A valine on a helix of the target, the ATPase component of a bacterial ABC-type multidrug transport system, marks this binding site. With neighbouring alanines it forms a small nonpolar patch bordered by arginines. The binder is a 72-residue miniprotein with two helices and an acidic tail.

Target sequence: MIEVSELTKRYGGTTAVKDLSFTVRPGRVTGFLGPNGAGKSTTLRMILGLHEPTGGRVTVDGRPFRERPRGLRHVGALLDAHDVHGGRSATAQLTALAVANRIPRRRVAEVLREVGLAEAAGRRIAGFSLGMKQRLGIAAALLGDPPVLLFDEPLNGLDPEGVKWVRELFRRLAAEGRTVFVSSHLMSEMEHTADELIVIGRGELIAAESLTDFSARGTRPSVEVAAREASALRTFLTAEGAAVAGEGEHLSVTGLTPDRIGEIALAHGIPLRGLTGRTASLEDVFMQLTADSVQYAAGESR

Starting binder: SDDLEELLYKVNWLYQKFQSLYKENGGDDGDKKKIKKIMKKLDKLMDKIVKLYDEFIDDDDDDDDDDDDDDD

A model of the two together, with the target as the first chain:
């Protein structure tokens, strides 16, 4: 379990992460979602003790990660697929990590096989494709058989088969009871991968909820409504708490179901010419939430 | 031995810290070059520590296959 409490990181006058609090639970795939520059990589590096927080704290299963001896036996991480060690072979790289963390050397061949790199194990890493470097990074993260796993943008640069393989891996690791924390800037990657979402923007928490709950808020379905008396209908729908957009005889309504809109229209004697449910994509919801956070902050600090 | 394993752990941790600093310095080419040079030296040091570790667990008295010809 990862626990982040009021975590803050400042670089001079710029705050990269501000008062961030959330929990990542075992047995689930938790997505860490936000635009590039939102503080995701900085947060992951503070979890791993690679960046020192300016304020707050973070623990992994009750302890700061830096205080754990042989950390790869407890936390596996992929932070950047380009973090390769020179001209080493894949085997040599994983062997060094295994020795450093007192992990049995037999694990090196096992994780290389698991990620499909057994035949490339003797080749120099510098010649690996981005997809092969990602698989090697996943092998390194799995090396110590750790209960906690962090992946920074792990789907980036993979072909569709690689993406499917990684998603299936994450689900399997979570089903084994492990804590799986996966960052992305793309909602589409999280939609088929995550059980829980942590959404961050401009270093601040925007949402922390299940994918189901996030989908419900974001698929707050808009309803396309056509009526000759649309102005009167807008008034009644707004009075019921709906957000109403559109002009003329065509309205786009959020916050009410088609059934409820029909009931309101009937109650006020307004004939409808059209009533069509529409679903916003989860990416549209994500973009709206991150833009709204920026707008509120920018409006005050302009 | 345990000491070499600990040293390798510490050097790998330093490598990761410099790598994080490299990412953090995204726009400063001069500092990035210096950081990358340090990372290459740490990488080379890790290779030497692993080589020495393998010699240490070898009870054989043949001690010279680790000279200057590190081919990583």
């Amino acid at each position: 379990m990862i626990e982040v409490s009021e975590l803050t990181k400042r670089y001079g006058g710029t705050t990269a992460v501000k008062d961030l609090s959330f929990t990542v639970r075992p047995g689930r795939v938790t997505g860490f979602l936000g635009p590039n520059g939102a503080g995701k990589s900085t947060t992951l590096r503070m979890i791993l003790g690679l960046h020192e927080p300016t304020g707050g704290r973070v623990t992994v299963d009750g302890r700061p990660f830096r205080e754990r001896p042989r950390g790869l036996r407890h936390v596996g991480a992929l932070l950047d697929a380009h973090d390769v060690h020179g001209g080493r072979s894949a085997t040599a790289q994983l062997t060094a990590l295994a020795v450093a963390n007192r992990i049995p050397r037999r694990r090196v061949a096992e994780v290389l096989r698991e990620v499909g790199l057994a035949e490339a194990a003797g080749r120099r890493i510098a010649g690996f494709s981005l997809g092969m470097k990602q698989r090697l990074g996943i092998a390194a993260a799995l090396l110590g058989d750790p209960p906690v796993l962090l992946f920074d943008e792990p789907l980036n640069g993979l072909d569709p088969e690689g993406v499917k393989w990684v998603r299936e891996l994450f689900r399997r690791l979570a089903a084994e009871g492990r804590t799986v924390f996966v960052s992305s800037h793309l909602m589409s990657e999280m939609e088929h991968t995550a059980d829980e979402l942590i959404v961050i923007g401009r270093g601040e928490l925007i949402a922390a909820e299940s994918l189901t709950d996030f989908s419900a808020r974001g698929t707050r379905p808009s309803v396309e409504v056509a009526a000759r008396e649309a102005s009167a209908l807008r008034t009644f729908l707004t009075a019921e708490g709906a957000a109403v957009a559109g002009e003329g005889e065509h309205l786009s309504v959020t916050g009410l179901t088609p059934d409820r809109i029909g009931e309101i229209a009937l109650a006020h004697g307004i004939p409808l010419r059209g009533l069509t449910g529409r679903t916003a994509s989860l990416e549209d919801v994500f973009m709206q939430l991150t833009a709204d956070s920026v707008q509120y902050a920018a409006g005050e600090s302009r | 031995s345990d000491d070499l394993e600990e040293l390798l752990y510490k050097v790998n941790w330093l490598y990761q810290k410099f790598q994080s600093l490299y990412k953090e310095n995204g726009g400063d080419d001069g500092d990035k070059k210096k950081i990358k040079k340090i990372m290459k030296k740490l990488d080379k040091l890790m290779d030497k520590i692993v080589k020495l570790y393998d010699e240490f667990i070898d009870d054989d008295d043949d001690d010279d296959d680790d000279d200057d010809d590190d081919d990583d």

That valine is Val99, and binder residues Leu8 and Tyr53 both rest against it. All structures and outcomes here come from computation, and none from experiment. Each variant mutates the best design so far and replaces it only by ranking higher.

## Variant 1: position 68

Asp68 to Ala leaves predicted binding about the same. Neither side chain makes a lasting contact with the target from this spot in the binder's tail, so the starting design stays.

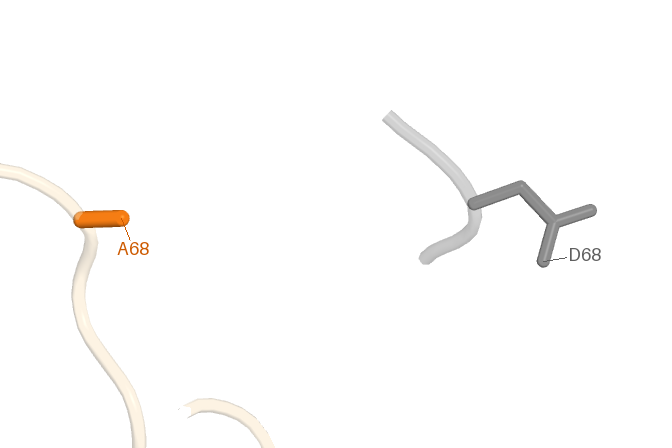
Asp68 to Ala, with the old binder laid onto the new pose, the old side chain gray and the new one orange; target residues, blue in close-ups, are too distant to appear. Only one of the repeated predictions is pictured each time, with dashes for its possible hydrogen bonds; the text goes by what most predictions agree on, which may be fewer bonds.

## Variant 2: positions 15, 19 and 43

Tyr15 to Asn, Gln19 to Asn and Asp43 to Leu together send computed binding sharply down. Tyr15 and Gln19 have little or no contact to lose, but Asp43, on helix 2, hydrogen-bonds to target His85 and forms a salt bridge with Arg88. Leucine's side chain can do neither. That is a plausible cause, though the variant cannot be placed reliably on the target and no mutation is isolated.

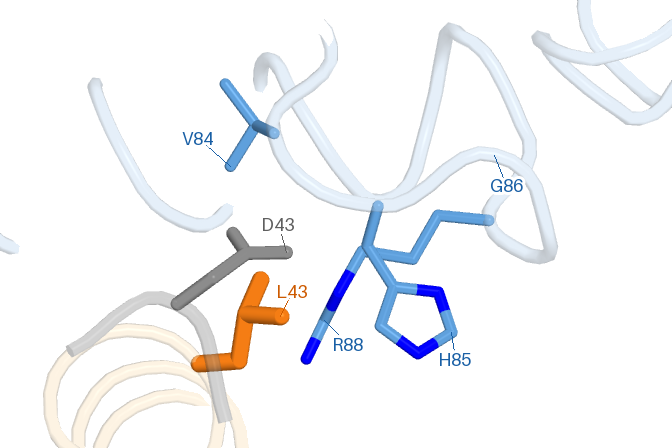
Asp43 to Leu, beside target His85 and Arg88.

## Variant 3: position 5

Glu5 to Lys is expected to reduce affinity. The glutamate on helix 1 pairs with target Arg102, whereas lysine only grazes Val99, Ala100 and Arg102. Placing a positive charge beside an arginine is probably unfavorable.

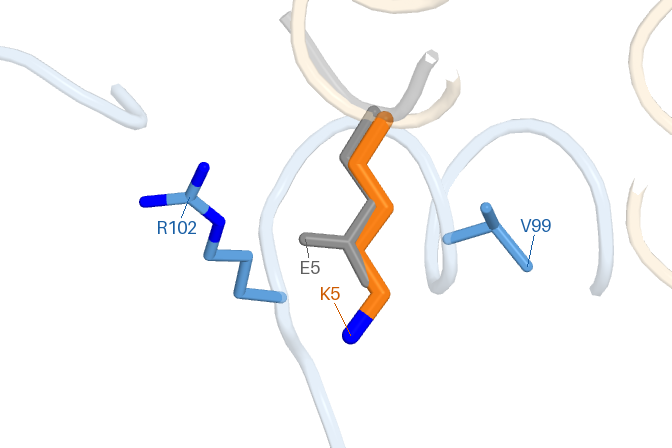
Glu5 to Lys, near target Val99 and Arg102.

## Variant 4: position 6

Glu6 to Leu gives a poorer predicted binder. The salt bridge from helix 1 to target Arg70 disappears, and leucine finds no stable partner, which suggests that the negative charge is useful here.

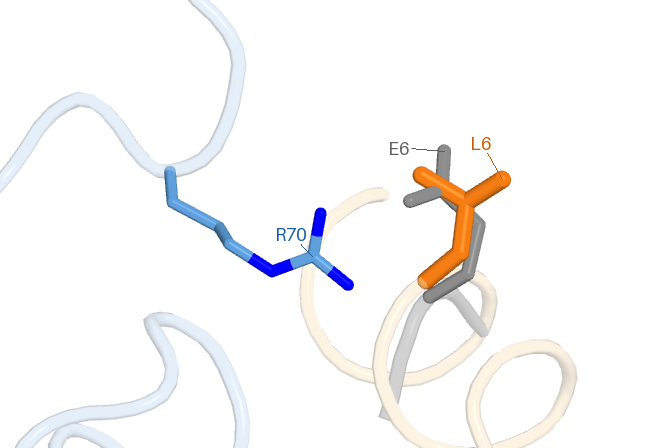
Glu6 to Leu, with target Arg70.

## Variant 5: positions 8, 9 and 24

Combining Leu8 to Gln, Tyr9 to Val and Glu24 to Phe ranks far lower. Beforehand, Leu8 covers the target's Ala96, Val99 and Ala100, while Tyr9 lies against its Arg70, Ala100 and Asn101. Glu24, in the binder's loop, meets target Tyr11 and His51. No dependable bound arrangement emerges afterward. Losing nonpolar cover on the patch could contribute, but the effects cannot be separated.

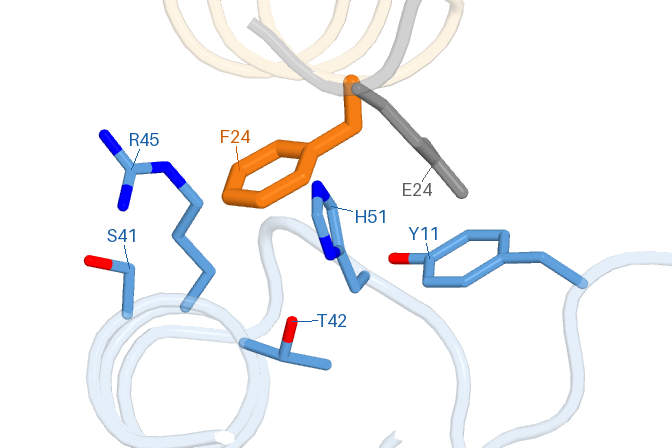
Glu24 to Phe, among target Tyr11, Arg45 and His51.

## Variant 6: position 5

With Glu5 to Gln, the design is predicted to bind more tightly. Glutamine gives up the salt bridge to target Arg102, but settles against Val99 and hydrogen-bonds to its backbone. An amide can donate a hydrogen bond where a carboxylate cannot, and it avoids lysine's positive charge, which may explain both results at this position.

Elsewhere, binder Asp2 now leans on target Arg102, and binder Tyr9 and Glu24 gain hydrogen bonds to the target's Gly71 backbone and His51, respectively. Gln5 is carried forward.

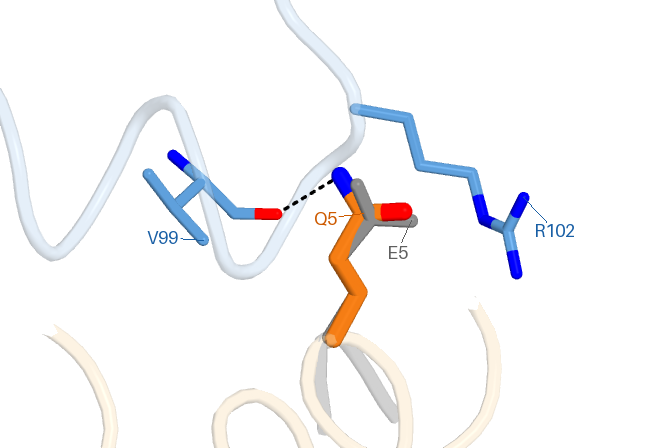
Glu5 to Gln, near target Val99 and Arg102.

## Variant 7: position 16

Gln16 to Met makes no appreciable difference to computed binding. Methionine reaches from helix 1 to lie against target Leu50, which glutamine only brushes. The added nonpolar contact brings no evident gain, so Gln16 stays.

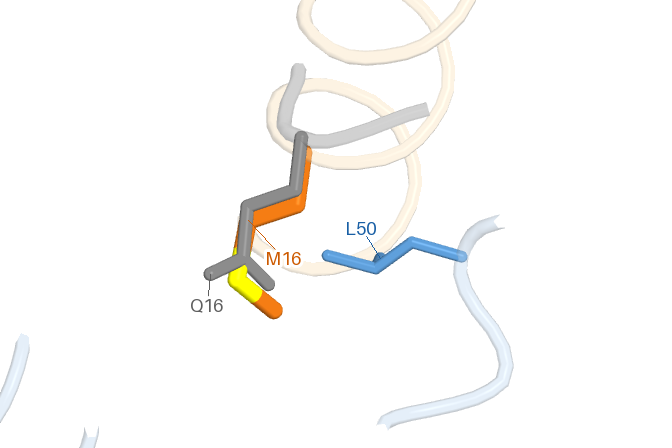
Gln16 to Met, beside target Leu50.

## Variant 8: positions 24, 43 and 50

The variant with Glu24 to Tyr, Asp43 to Tyr and Val50 to Phe is predicted to bind more weakly. Each ring finds partners. Tyr24 trades hydrogen bonds with target Tyr11 and His51 for bonding to Arg45. Tyr43 hydrogen-bonds to target His85 and Arg88, without the salt bridge, and Phe50 extends beyond target Ala96 to Thr95 and Val99.

Meanwhile, binder Leu8 loses touch with target Ala96. The bulkier residues may disturb the existing fit, though none can be blamed individually.

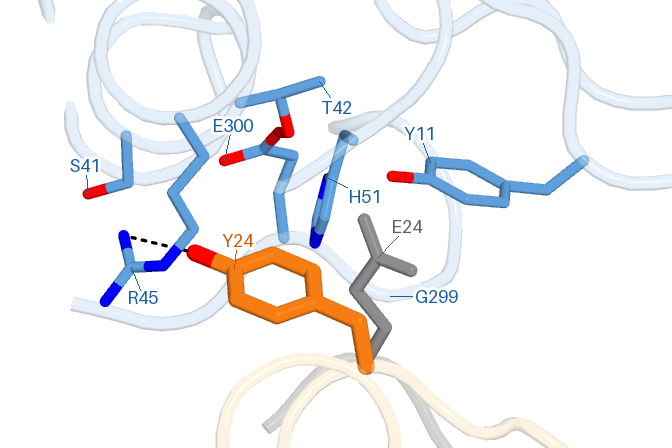
Glu24 to Tyr, among target Tyr11, Ser41, Arg45 and His51.

## Variant 9: position 2

Asp2 to Tyr ranks about level with the best design so far. At the start of helix 1, tyrosine still rests on target Arg102 but cannot form aspartate's salt bridge. That charge pair appears dispensable, but with no gain, Asp2 remains.

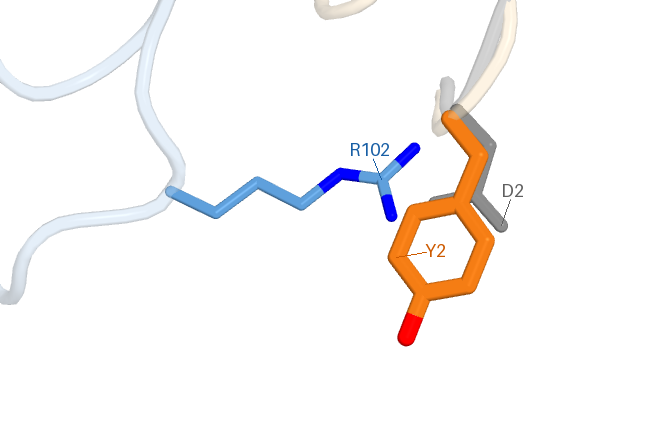
Asp2 to Tyr, with target Arg102.

## Variant 10: positions 17, 20 and 54

Lys17 to Glu, Ser20 to Gln and Asp54 to Ala are expected to reduce affinity greatly. On helix 1, Lys17 lies against target Leu50 and Ser20 skims the same region. On helix 2, Asp54 pairs with target Arg105. Alanine cannot keep that pairing, but the variant's modelled position is too uncertain to show which change matters.

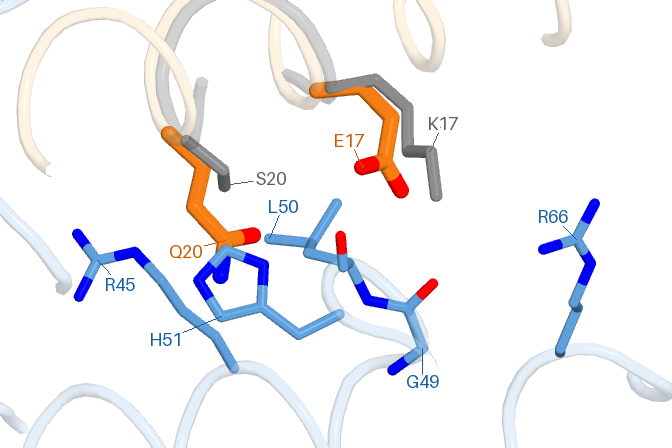
Lys17 to Glu and Ser20 to Gln, with the variant laid onto the earlier design's pose near target Arg45, Leu50, His51 and Arg66.

## Variant 11: positions 8, 19 and 24

Leu8 to Phe, Gln19 to Arg and Glu24 to Phe yield a much poorer predicted binder. In the best design so far, Leu8 sits on the nonpolar patch, Gln19 hydrogen-bonds to the backbone of target Asp83, and Glu24 bonds to target Tyr11 and His51. Added bulk or lost hydrogen bonds could be responsible, but there is no trustworthy complex to inspect.

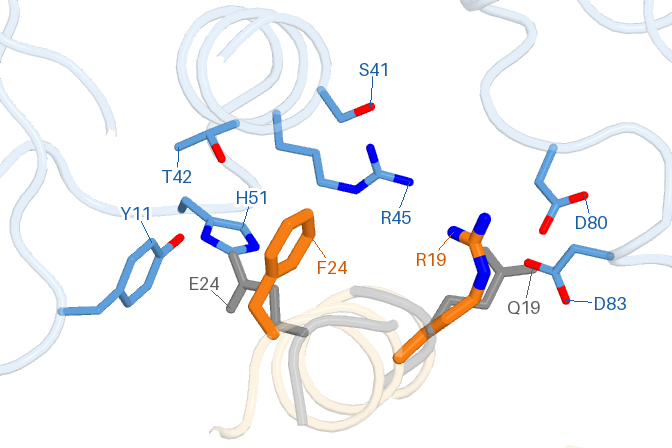
Glu24 to Phe and Gln19 to Arg, near target Tyr11, His51, Asp80 and Asp83.

## Variant 12: positions 9, 17 and 46

After Tyr9 to His, Lys17 to Ala and Met46 to Lys, computed binding drops steeply. The first two shorten side chains that lie against the target, around Arg70 and at Leu50 respectively. The third puts a positive charge where methionine grazes target Arg88. Any of these could hurt, and the prediction settles on no clear binding mode.

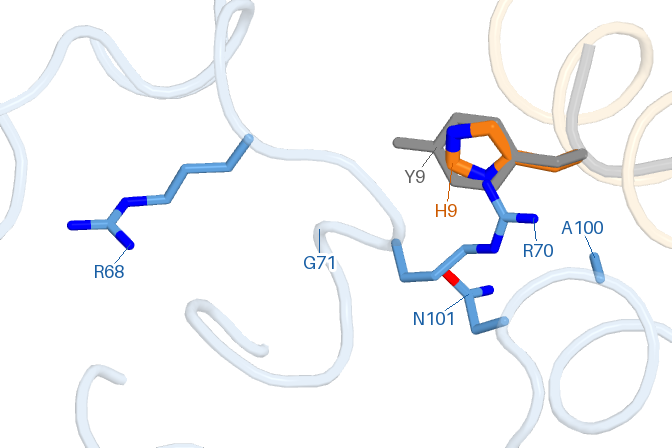
Tyr9 to His, among target Arg70, Gly71, Ala100 and Asn101.

## Variant 13: positions 2, 8 and 24

Asp2 to Glu, Leu8 to Tyr and Glu24 to Gln together rank far lower. The binder can no longer be positioned with confidence. The changes facing target Arg102 and the Tyr11 and His51 pair are chemically mild, so suspicion falls on the large tyrosine over the nonpolar patch, although this variant cannot establish that.

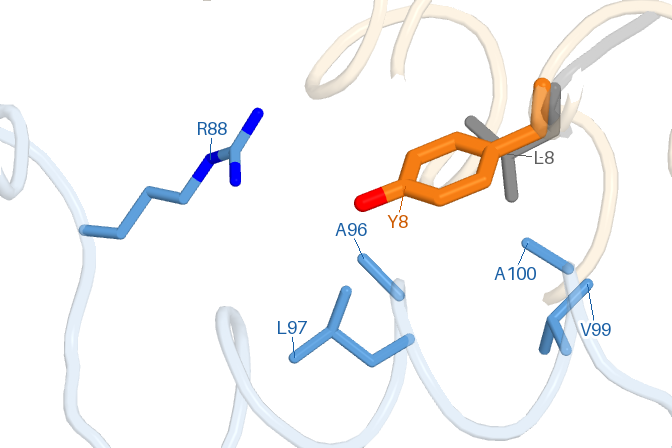
Leu8 to Tyr, beside target Ala96, Val99 and Ala100.

## Variant 14: position 43

Asp43 to Asn is expected to enhance affinity. Asparagine stays against target His85, though no longer hydrogen-bonded to it, and replaces the salt bridge to Arg88 with a hydrogen bond while the backbone bond persists. Binder Lys23 also gains a salt bridge to target Asp83.

Since binder Asp47 already pairs with target Arg88, a small neutral polar residue may suit this spot better than another acid. Asn43 joins Gln5 in the best design so far.

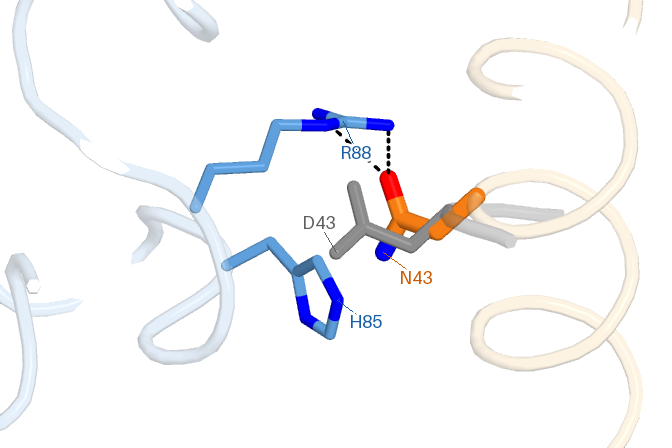
Asp43 to Asn, with target His85 and Arg88.

## Variant 15: positions 6, 54 and 69

With Glu6 to Asp, Asp54 to Phe and Asp69 to Gly, computed binding goes up. Asp6 keeps the salt bridge to target Arg70 and also pairs with Arg102, which binder Gln5 now rests against. Phe54 gives up charge pairing with target Arg105 and instead lies across Thr95, Val99 and Arg105, plausibly burying more of the nonpolar patch.

Position 69 has no stable target contact before or after, so the other two mutations are likelier contributors, though neither is tested alone. All three are carried forward.

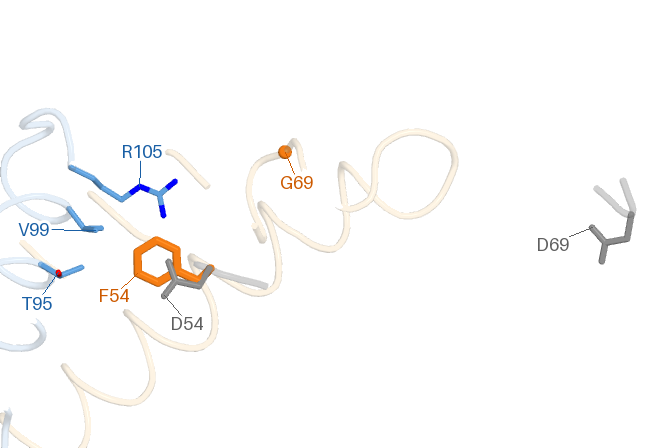
Asp54 to Phe and Asp69 to Gly, with target Thr95, Val99 and Arg105.

## Variant 16: position 8

Leu8 to Met is predicted to weaken binding. Methionine touches the same target residues, Ala96, Val99 and Ala100, but binder Phe54 loses contact with target Val99, and binder Asp2 loses its backbone hydrogen bond with target Arg102. Leucine's branched shape may seat the surrounding interface better, and it is retained.

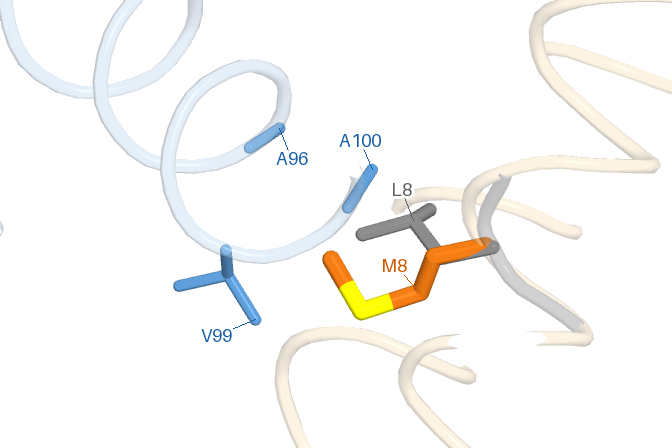
Leu8 to Met, against target Ala96, Val99 and Ala100.

## Variant 17: position 20

Ser20 to Ala leaves expected affinity essentially unchanged. Both small side chains sit against target Leu50, suggesting that the hydroxyl adds little. Ser20 stays.

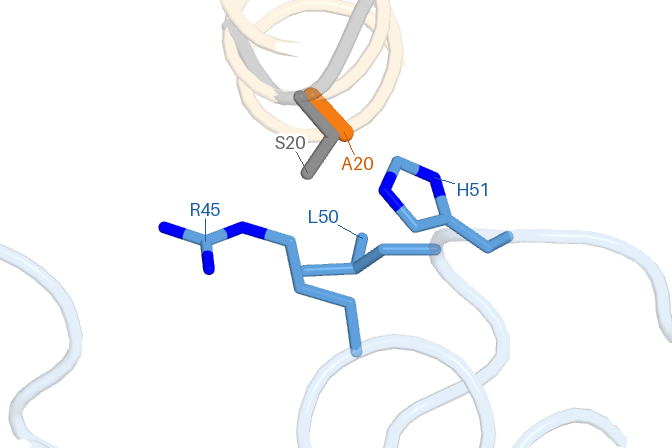
Ser20 to Ala, near target Arg45, Leu50 and His51.

## The resulting design

The best design overall is variant 15, which carries Glu5 to Gln, Glu6 to Asp, Asp43 to Asn, Asp54 to Phe and Asp69 to Gly. It ranks far higher than the start, and its interface is predicted with confidence.

Final binder: SDDLQDLLYKVNWLYQKFQSLYKENGGDDGDKKKIKKIMKKLNKLMDKIVKLYFEFIDDDDDDDDDDDGDDD

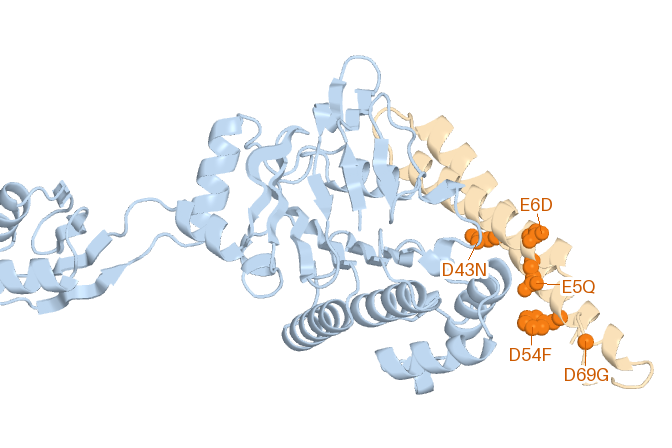
The whole final complex, with the target pale blue, the binder pale orange and the side chains that differ from the start as orange spheres.

## What this target wants

The predictions favor nonpolar cover over the target's Ala96, Val99 and Ala100, supplied by binder Leu8, Tyr9, Val50, Tyr53 and Phe54. Shape appears to matter at position 8, where even methionine does worse than leucine. Support for Phe54 comes only from a combined change.

Around that patch, they favor an acid at binder position 6, facing target Arg70, but neutral amides at positions 5 and 43, facing the target's Val99 backbone and Arg88. A nearby arginine therefore does not always call for a negative charge. The final model also keeps binder Asp47 paired with target Arg88, binder Lys23 with target Asp80 and Asp83, and binder Glu24 hydrogen-bonded to target Tyr11 and His51, although none is tested alone.

The single changes tried at binder positions 2, 16, 20 and 68 make little difference. The predictions argue against lysine at position 5, leucine at position 6 and replacing Leu8. Less directly, they also argue against trading the hydrogen-bonding side chains at positions 24 and 43 for bulky nonpolar or aromatic ones.